# Fitting a minibinder to a Leptospira leucine-rich repeat protein

An arginine stands on a strand of this leucine-rich repeat protein from Leptospira, in a site that mixes small polar side chains with charged ones. Facing it is a helical minibinder of 63 residues. All structures and binding effects here are computed, and would need experiments to confirm them.

Target sequence: MKTKSITILIICLAGYMGIFAEKSLKEKAYEYYSSISPEFKKYNLDMEPEKIESLRMKEMTDEGMQYLAVFPNLETLNLSDSKITDEGLKQISTLPKLESLSLIRTKITNKGIEYISKSKTITRMHLDEIQTIDDGCIPHLLKMKQLTTLELSGTDISEQGLKRLRKGLKAQVTTQ

Starting binder: MREVIRMVMDAADRGDPVEAMDIVFREEDERVKDPDLTPEEKEEVFEALFYLVADARRAQRAQ

Here is the predicted structure of the unmutated complex.
């Protein structure tokens, strides 16, 4: 009885362990990205996460932003035309090597810029055609002293706001 | 479209894939008008340019 009971228990535990085995964060990320992004399937699906230094994903979502942590060497992130919100941008400051970020034609607000401003690695930022940011983002942008490029055409930032940015940052601030 | 490709390639030839990527972002934003290309063809060009520059940057770093 003991031996048969132990054998049944082992079989049940093996089945239970198999049923409740969780996918790794990498597996979840690759499943998610390949489900939303034809480009990810075409260019990145067969790459190890450490080799992915650049991502372009107009289908990116706030949910998808949480998976970017699987890419330790991500340097360039193009999220132009995506439907991410300020909430998704909370992840930006956790990316250890992110240098270049494009959010062109997204609907983020000054709050999203506040979240991004916590990054100490971003040196180039493209914020063109974001009608939902205005002078309220200026104090946040001024914290990013490491910026070398800041593109802002098509925003509601005033001429006075641009003057403040050009005075307070070394970056090339472009509006045209 | 030919002008954009030349600008990207010129930056890459100078060994500056960072500048090349900035050009890709800026020109994709400008929605380059080319009467001989459909919107889908333009998207394919910018997709290709993005990953071409990404590959060049990775190769530069492996040296």
């Amino acid at each position: 009885m003991k031996t048969k009971s132990i054998t049944i228990l082992i079989i049940c535990l093996a089945g239970y362990m198999g049923i409740f085995a969780e996918k790794s964060l990498k597996e979840k990320a690759y499943e998610y990205y390949s489900s939303i992004s034809p480009e990810f399937k075409k260019y990145n699906l067969d790459m190890e996460p450490e080799k992915i230094e650049s991502l372009r994903m107009k289908e990116m979502t706030d949910e998808g932003m949480q998976y970017l942590a699987v890419f330790p060497n991500l340097e360039t992130l193009n999220l132009s035309d995506s439907k991410i919100t300020d909430e998704g941008l909370k992840q930006i400051s956790t990316l250890p090597k992110l240098e270049s970020l494009s959010l062109i034609r997204t609907k983020i607000t000054n709050k999203g810029i506040e979240y991004i401003s916590k990054s100490k690695t971003i040196t180039r930022m493209h914020l063109d055609e974001i009608q939902t940011i205005d002078d309220g983002c200026i104090p946040h942008l001024l914290k990013m002293k490491q910026l070398t490029t800041l593109e802002l055409s098509g925003t509601d930032i005033s001429e006075q706001g641009l003057k403040r940015l050009r005075k307070g940052l070394k970056a090339q601030v472009t509006t045209q | 479209m030919r002008e954009v490709i030349r600008m990207v390639m010129d930056a890459a030839d100078r060994g500056d894939p960072v500048e090349a990527m900035d050009i890709v972002f800026r020109e994709e934003d400008e929605r380059v008008k080319d009467p001989d290309l459909t919107p889908e063809e333009k998207e394919e060009v910018f997709e290709a340019l993005f990953y071409l520059v990404a590959d060049a940057r990775r190769a530069q770093r492996a040296q």

That arginine is the target's Arg56. The binder's Glu28, on helix 2, and Glu43, on helix 3, form salt bridges with it, while Phe50 and Tyr51, also on helix 3, rest against it. This design is our first lead.

## 1. Y51D and R57E

Would the Y51D, R57E variant be preferred over the starting design? No, the start is predicted to bind better.

On helix 3, binder Tyr51 lies against target Tyr43 and Arg56, and binder Arg57 pairs with target Glu75 and Glu99. The variant cannot be placed reliably. Losing the ring and pointing an acid at acids could both hurt.

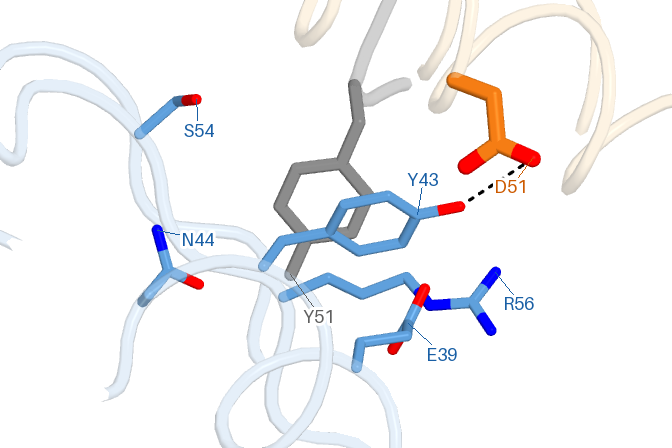
Y51D near target Tyr43 and Arg56, with the old side chain gray, the new one orange and target residues blue. In every panel, a dashed line is a polar contact in that particular model; some don't hold up in repeat predictions, and the text doesn't count them.

## 2. E47A

We need a binder at least as good as the start. Does E47A clear that bar? Yes, and it is predicted to surpass it.

Binder Glu47, on helix 3, bonds with target Lys42 and Tyr43 but crowds the negative Glu39. Alanine keeps only a contact with Glu39, so relief from repulsion probably outweighs the lost bonds. This variant becomes the current lead.

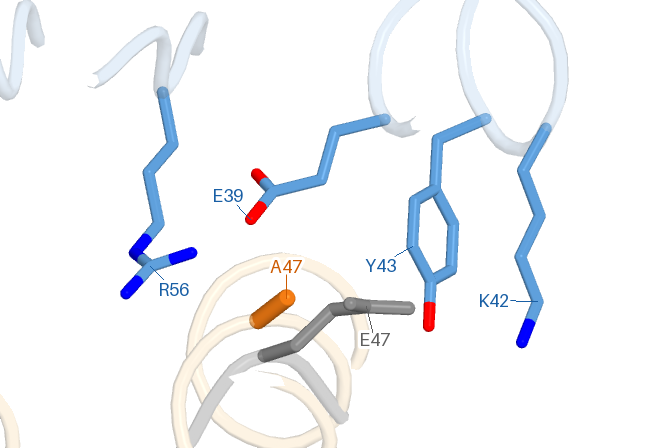
E47A beside target Glu39, Lys42 and Tyr43.

## 3. D29N, R31G and Y51H

Should we prioritize making D29N, R31G and Y51H together? There is no particular reason to; predicted binding is about the same.

On helix 2, Asn29 trades a salt bridge with target Arg105 for a hydrogen bond and escapes repulsion from Asp128 and Glu129. In the binder's loop, Gly31 gives up contacts with target Arg105 and Glu129. Binder His51 lets go of target Arg56 but hydrogen-bonds to Glu39. Gains and losses may cancel, and the lead stays.

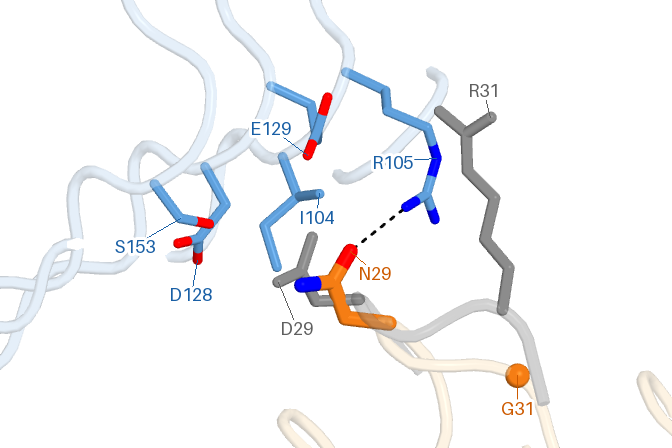
D29N and R31G near target Arg105, Asp128 and Glu129.

## 4. A48L, F50Y and R57Y

Would A48L, F50Y and R57Y engage the target better? No, the current lead binds far better in the prediction.

All three lie on helix 3. Binder Phe50 nestles among target Ser54, Leu55, Arg56, Thr76 and Asn78, while binder Ala48 only grazes target Tyr43. No dependable pose emerges. Added bulk at either position may not fit, and Tyr57 cannot make arginine's salt bridges.

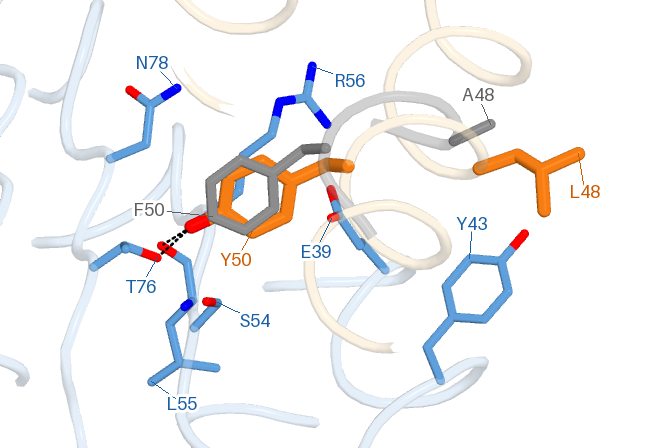
F50Y and A48L with target Tyr43, Arg56, Thr76 and Asn78.

## 5. F25G and Y51Q

Does a variant with F25G and Y51Q at least match the current lead? No, its computed binding falls far short.

Binder Phe25, on helix 2, covers target Thr76, Asn78, Ser102 and His126. Binder Tyr51 hydrogen-bonds to target Asn44 and the Arg56 backbone. The variant's placement is uncertain, but removing a ring from each helix plausibly costs too much packing, and glycine may loosen helix 2.

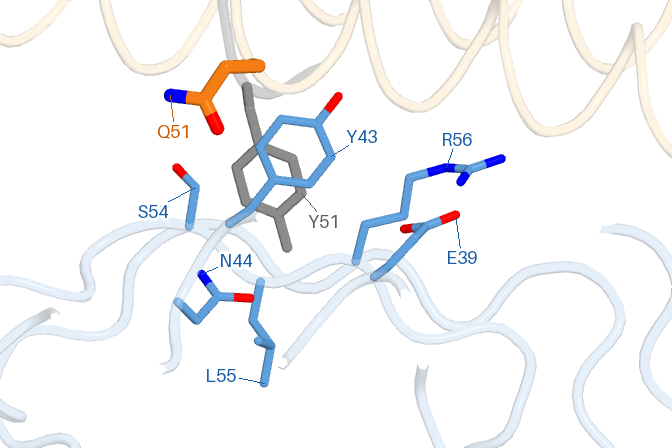
Y51Q, laid onto the earlier design's pose, near target Tyr43, Asn44 and Arg56.

## 6. F25I and E43D

Should F25I with E43D be a priority? Yes; predicted binding rises sharply.

Binder Ile25 touches only His126 of the four target residues the ring covered. Binder Asp43 keeps the salt bridges to target Arg56 and Lys58, and now sits near Glu39 instead of Asp81. Smaller side chains may seat the helices better, though the contacts do not explain so large a gain or show which swap supplies it. Both enter the current lead.

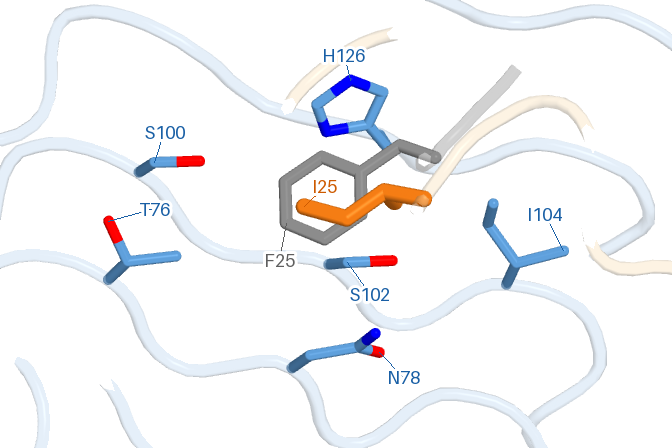
F25I facing target Thr76, Asn78, Ser102 and His126.

## 7. I25Y and A54T

Is the I25Y, A54T variant preferable to the current lead? No, the lead is expected to bind better.

Binder Tyr25 reaches target Asn78 and Ser102 as well as His126. On helix 3, Thr54 hydrogen-bonds to target Ser54, which alanine only brushed, and touches Thr76. Contacts elsewhere disappear, including binder Arg26's salt bridge to target Glu151, so the extra bulk may shift the fit.

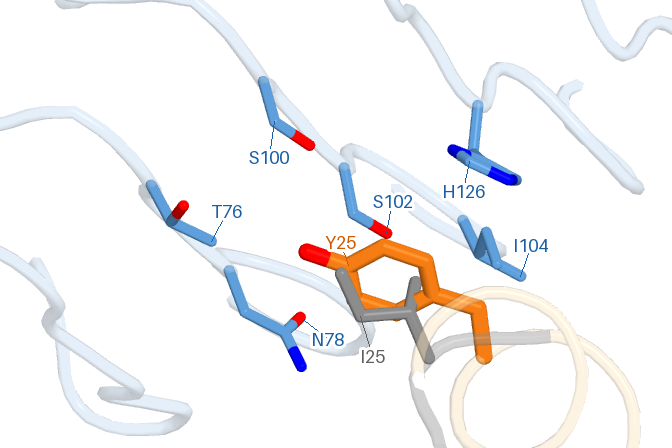
I25Y with target Asn78, Ser102 and His126.

## 8. D29E

Does D29E hold up against the current lead? No, it is predicted to fall short.

Binder Asp29 already lies near target Glu129. The longer glutamate gains contacts with target Ile104 and Arg105 but also approaches Asp128, while binder Glu28 loses a salt bridge to target Lys58. Pushing negative charge further into an acidic patch is the likely cost.

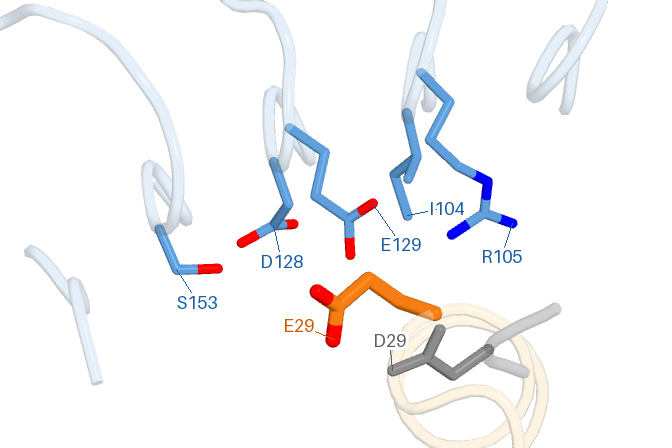
D29E near target Ile104, Asp128 and Glu129, with the old binder laid onto the new pose.

## 9. D29G

Is D29G worth moving up the queue? Not particularly; modelled binding is essentially unchanged.

Glycine removes the charge near target Glu129 and makes a backbone hydrogen bond with Arg105. Salt bridges to target Glu151 and Lys58 are lost elsewhere, perhaps offsetting this. The side chain appears dispensable, and the lead stays.

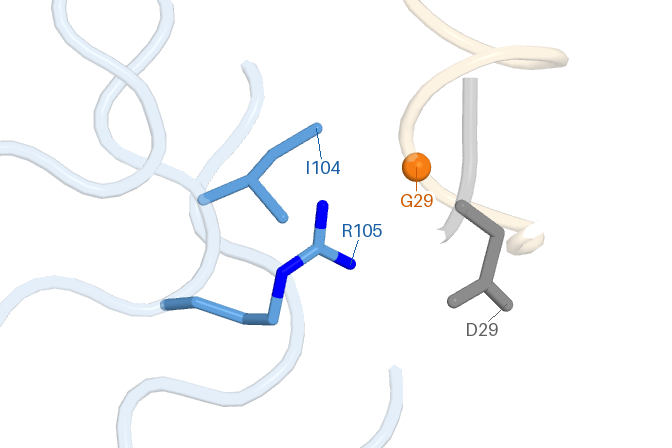
D29G beside target Ile104 and Arg105, with the old binder laid onto the new pose.

## 10. D29G and V45L

Would D29G paired with V45L be preferred over the current lead? No; neither design is predicted to bind better.

Binder Gly29 again makes a backbone bond with target Arg105. Position 45 on helix 3 has no lasting target contact as valine or leucine, which probably explains its indifference. The lead is unchanged.

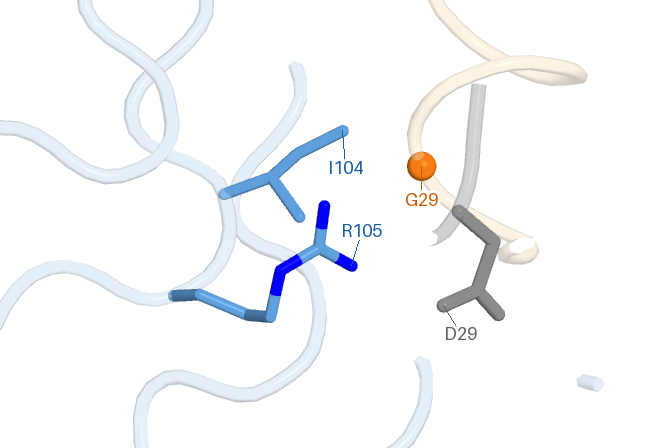
D29G with target Ile104 and Arg105, the old binder overlaid on the new pose.

## 11. E30D and F50M

Does E30D with F50M meet the current lead's standard? No, it misses by a wide predicted margin.

Binder Met50 keeps target Ser54, Leu55 and Arg56 but loses Thr76 and Asn78. On helix 2, Asp30 loses glutamate's salt bridge to target Lys58. A flexible chain may be a poor substitute for a broad ring, although either swap could contribute.

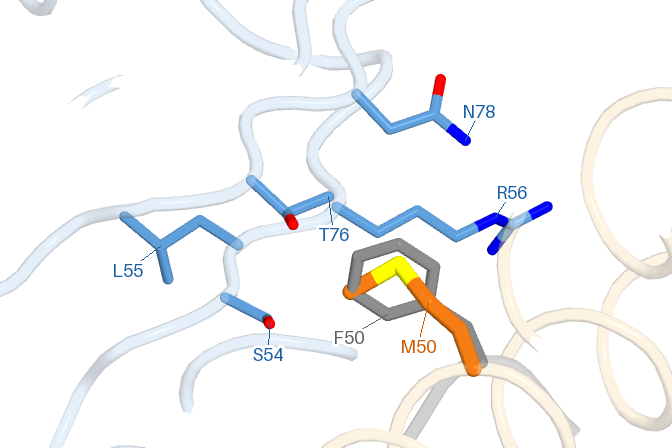
F50M among target Ser54, Leu55, Arg56, Thr76 and Asn78.

## 12. R26I

Should we prioritize R26I? No, set it aside; computed binding falls.

This helix 2 swap exchanges a salt bridge with target Glu151 for contact with His126. A long, positive side chain seems to suit that acidic neighbor better. The bridge also vanishes without penalty in variant 9, however, so it is at most a partial explanation.

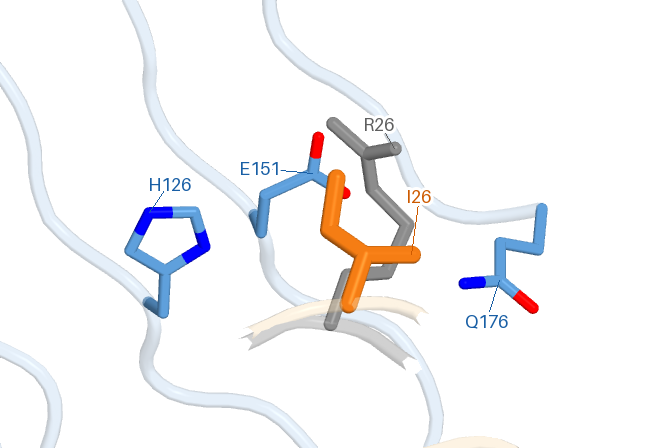
R26I near target His126, Glu151 and Gln176.

## 13. D29G, E30R and R61K

Would we choose D29G, E30R and R61K over the current lead? Yes, this variant is predicted to bind better.

Binder Gly29 makes its backbone bond with target Arg105. Binder Arg30 leaves target Lys58 and Asp81 and just skims Gln176. On helix 3, Lys61 preserves arginine's salt bridges to target Glu53 and Glu75. Shedding negative charge near target acids may help, but D29G alone is neutral, so the gain seems to need at least one companion swap. All three are carried forward.

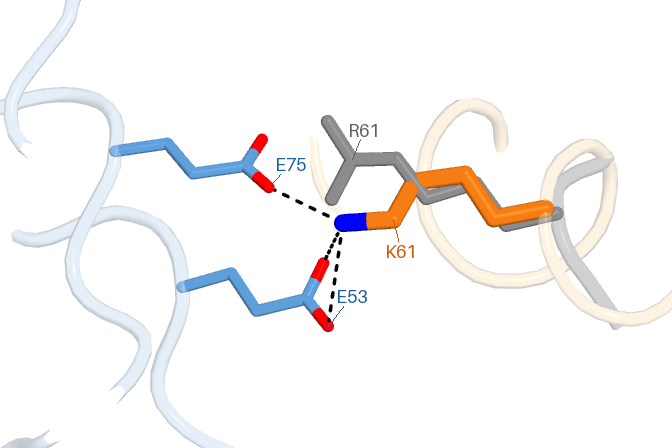
R61K with target Glu53 and Glu75.

## 14. R31G and Y51H

Is the R31G, Y51H variant at least as good as the current lead? Yes, it roughly matches it in predicted binding.

Binder Gly31 loses both attraction to target Asp81 and repulsion from Arg105. Binder His51 stays against target Tyr43, replacing hydrogen bonds to Asn44 and the Arg56 backbone with one to Glu39. Another polar ring seems acceptable here, but the lead is retained.

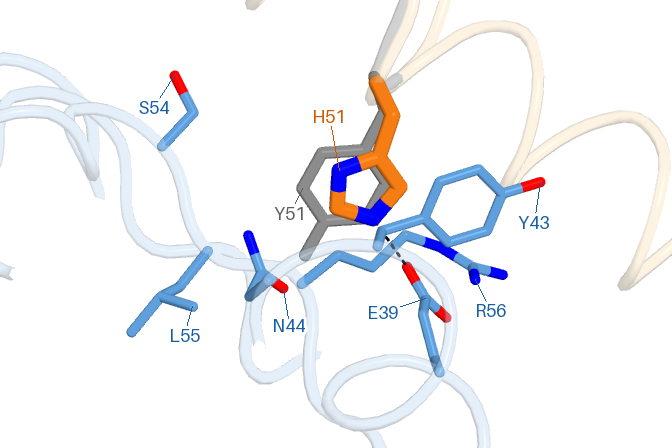
Y51H beside target Glu39, Tyr43, Asn44 and Arg56.

## 15. V18W, R26H and E28Y

Do V18W, R26H and E28Y together deserve priority? No; expected binding drops.

Along helix 2, Trp18 spreads from target Arg124 onto Glu99 and Ser100, and binder His26 hydrogen-bonds to target Glu151. Binder Tyr28 bonds to target Asp81 but forfeits the salt bridge with Arg56. That loss may outweigh the added contacts, though the swaps cannot be judged separately.

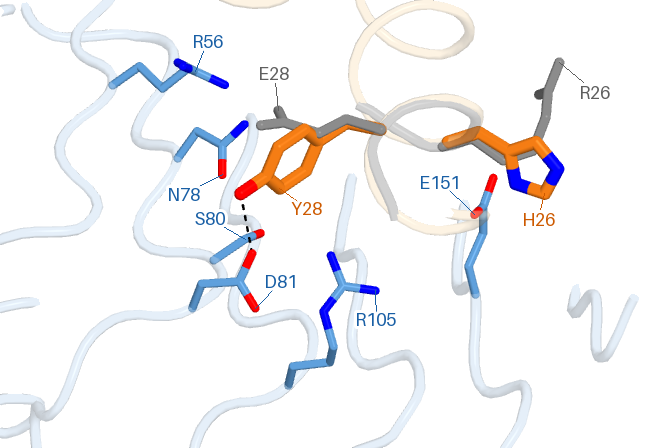
E28Y and R26H with target Arg56, Ser80, Asp81 and Glu151.

## 16. D43Y, A47V and F50L

Would D43Y, A47V and F50L be preferred for engaging the target? No, the current lead is predicted to bind far better.

The variant has no trustworthy pose. It removes the acid that pairs with target Arg56 and Lys58, adds bulk beside Glu39 and replaces the binder's Phe50 ring. Any of these could unsettle helix 3.

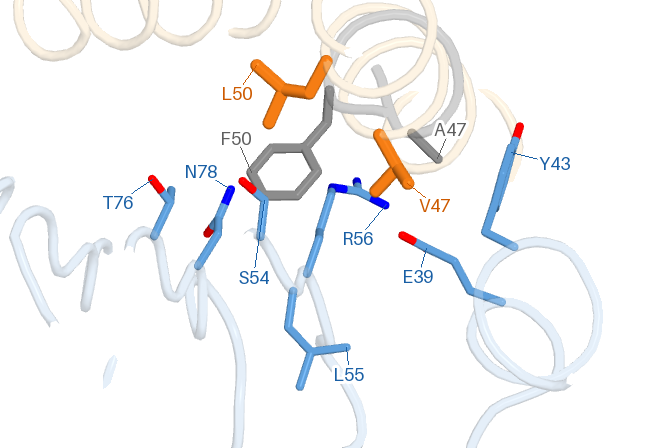
F50L and A47V, laid onto the earlier design's pose, near target Glu39, Arg56 and Thr76.

## What this target wants

The best design is variant 13, which carries F25I, D29G, E30R, E43D, E47A and R61K and is predicted to bind far better than the start.

Final binder: MREVIRMVMDAADRGDPVEAMDIVIREEGRRVKDPDLTPEEKDEVFAALFYLVADARRAQKAQ

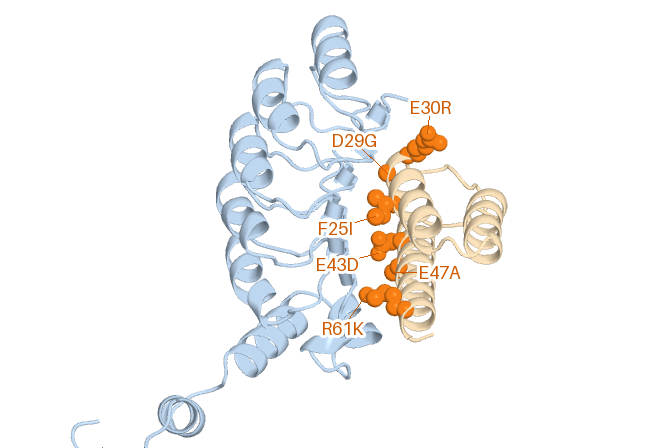
The final complex, with the target pale blue, the binder pale orange and side chains that differ from the start as orange spheres.

The predictions favor two binder rings against target Arg56. Phenylalanine at 50 also reaches target Thr76 and Asn78, and every variant replacing it fares far worse, though always alongside other swaps. Position 51 suits tyrosine, with histidine tolerated in the combinations tried.

Around these rings, the favored design pairs opposite charges. Binder acids at 28 and 43 meet target Arg56, the unvaried binder Asp22 meets target Arg124, and positive side chains at binder 57 and 61 meet target Glu75. Arginine is preferred to isoleucine at binder 26.

Elsewhere on the binder, the predictions favor modest size: alanine at 47, isoleucine at 25 together with aspartate at 43, and glycine at 29 together with Arg30 and Lys61. They argue against glutamate at 47 or 29, where it approaches target acids, and against adding bulk merely to gain contacts.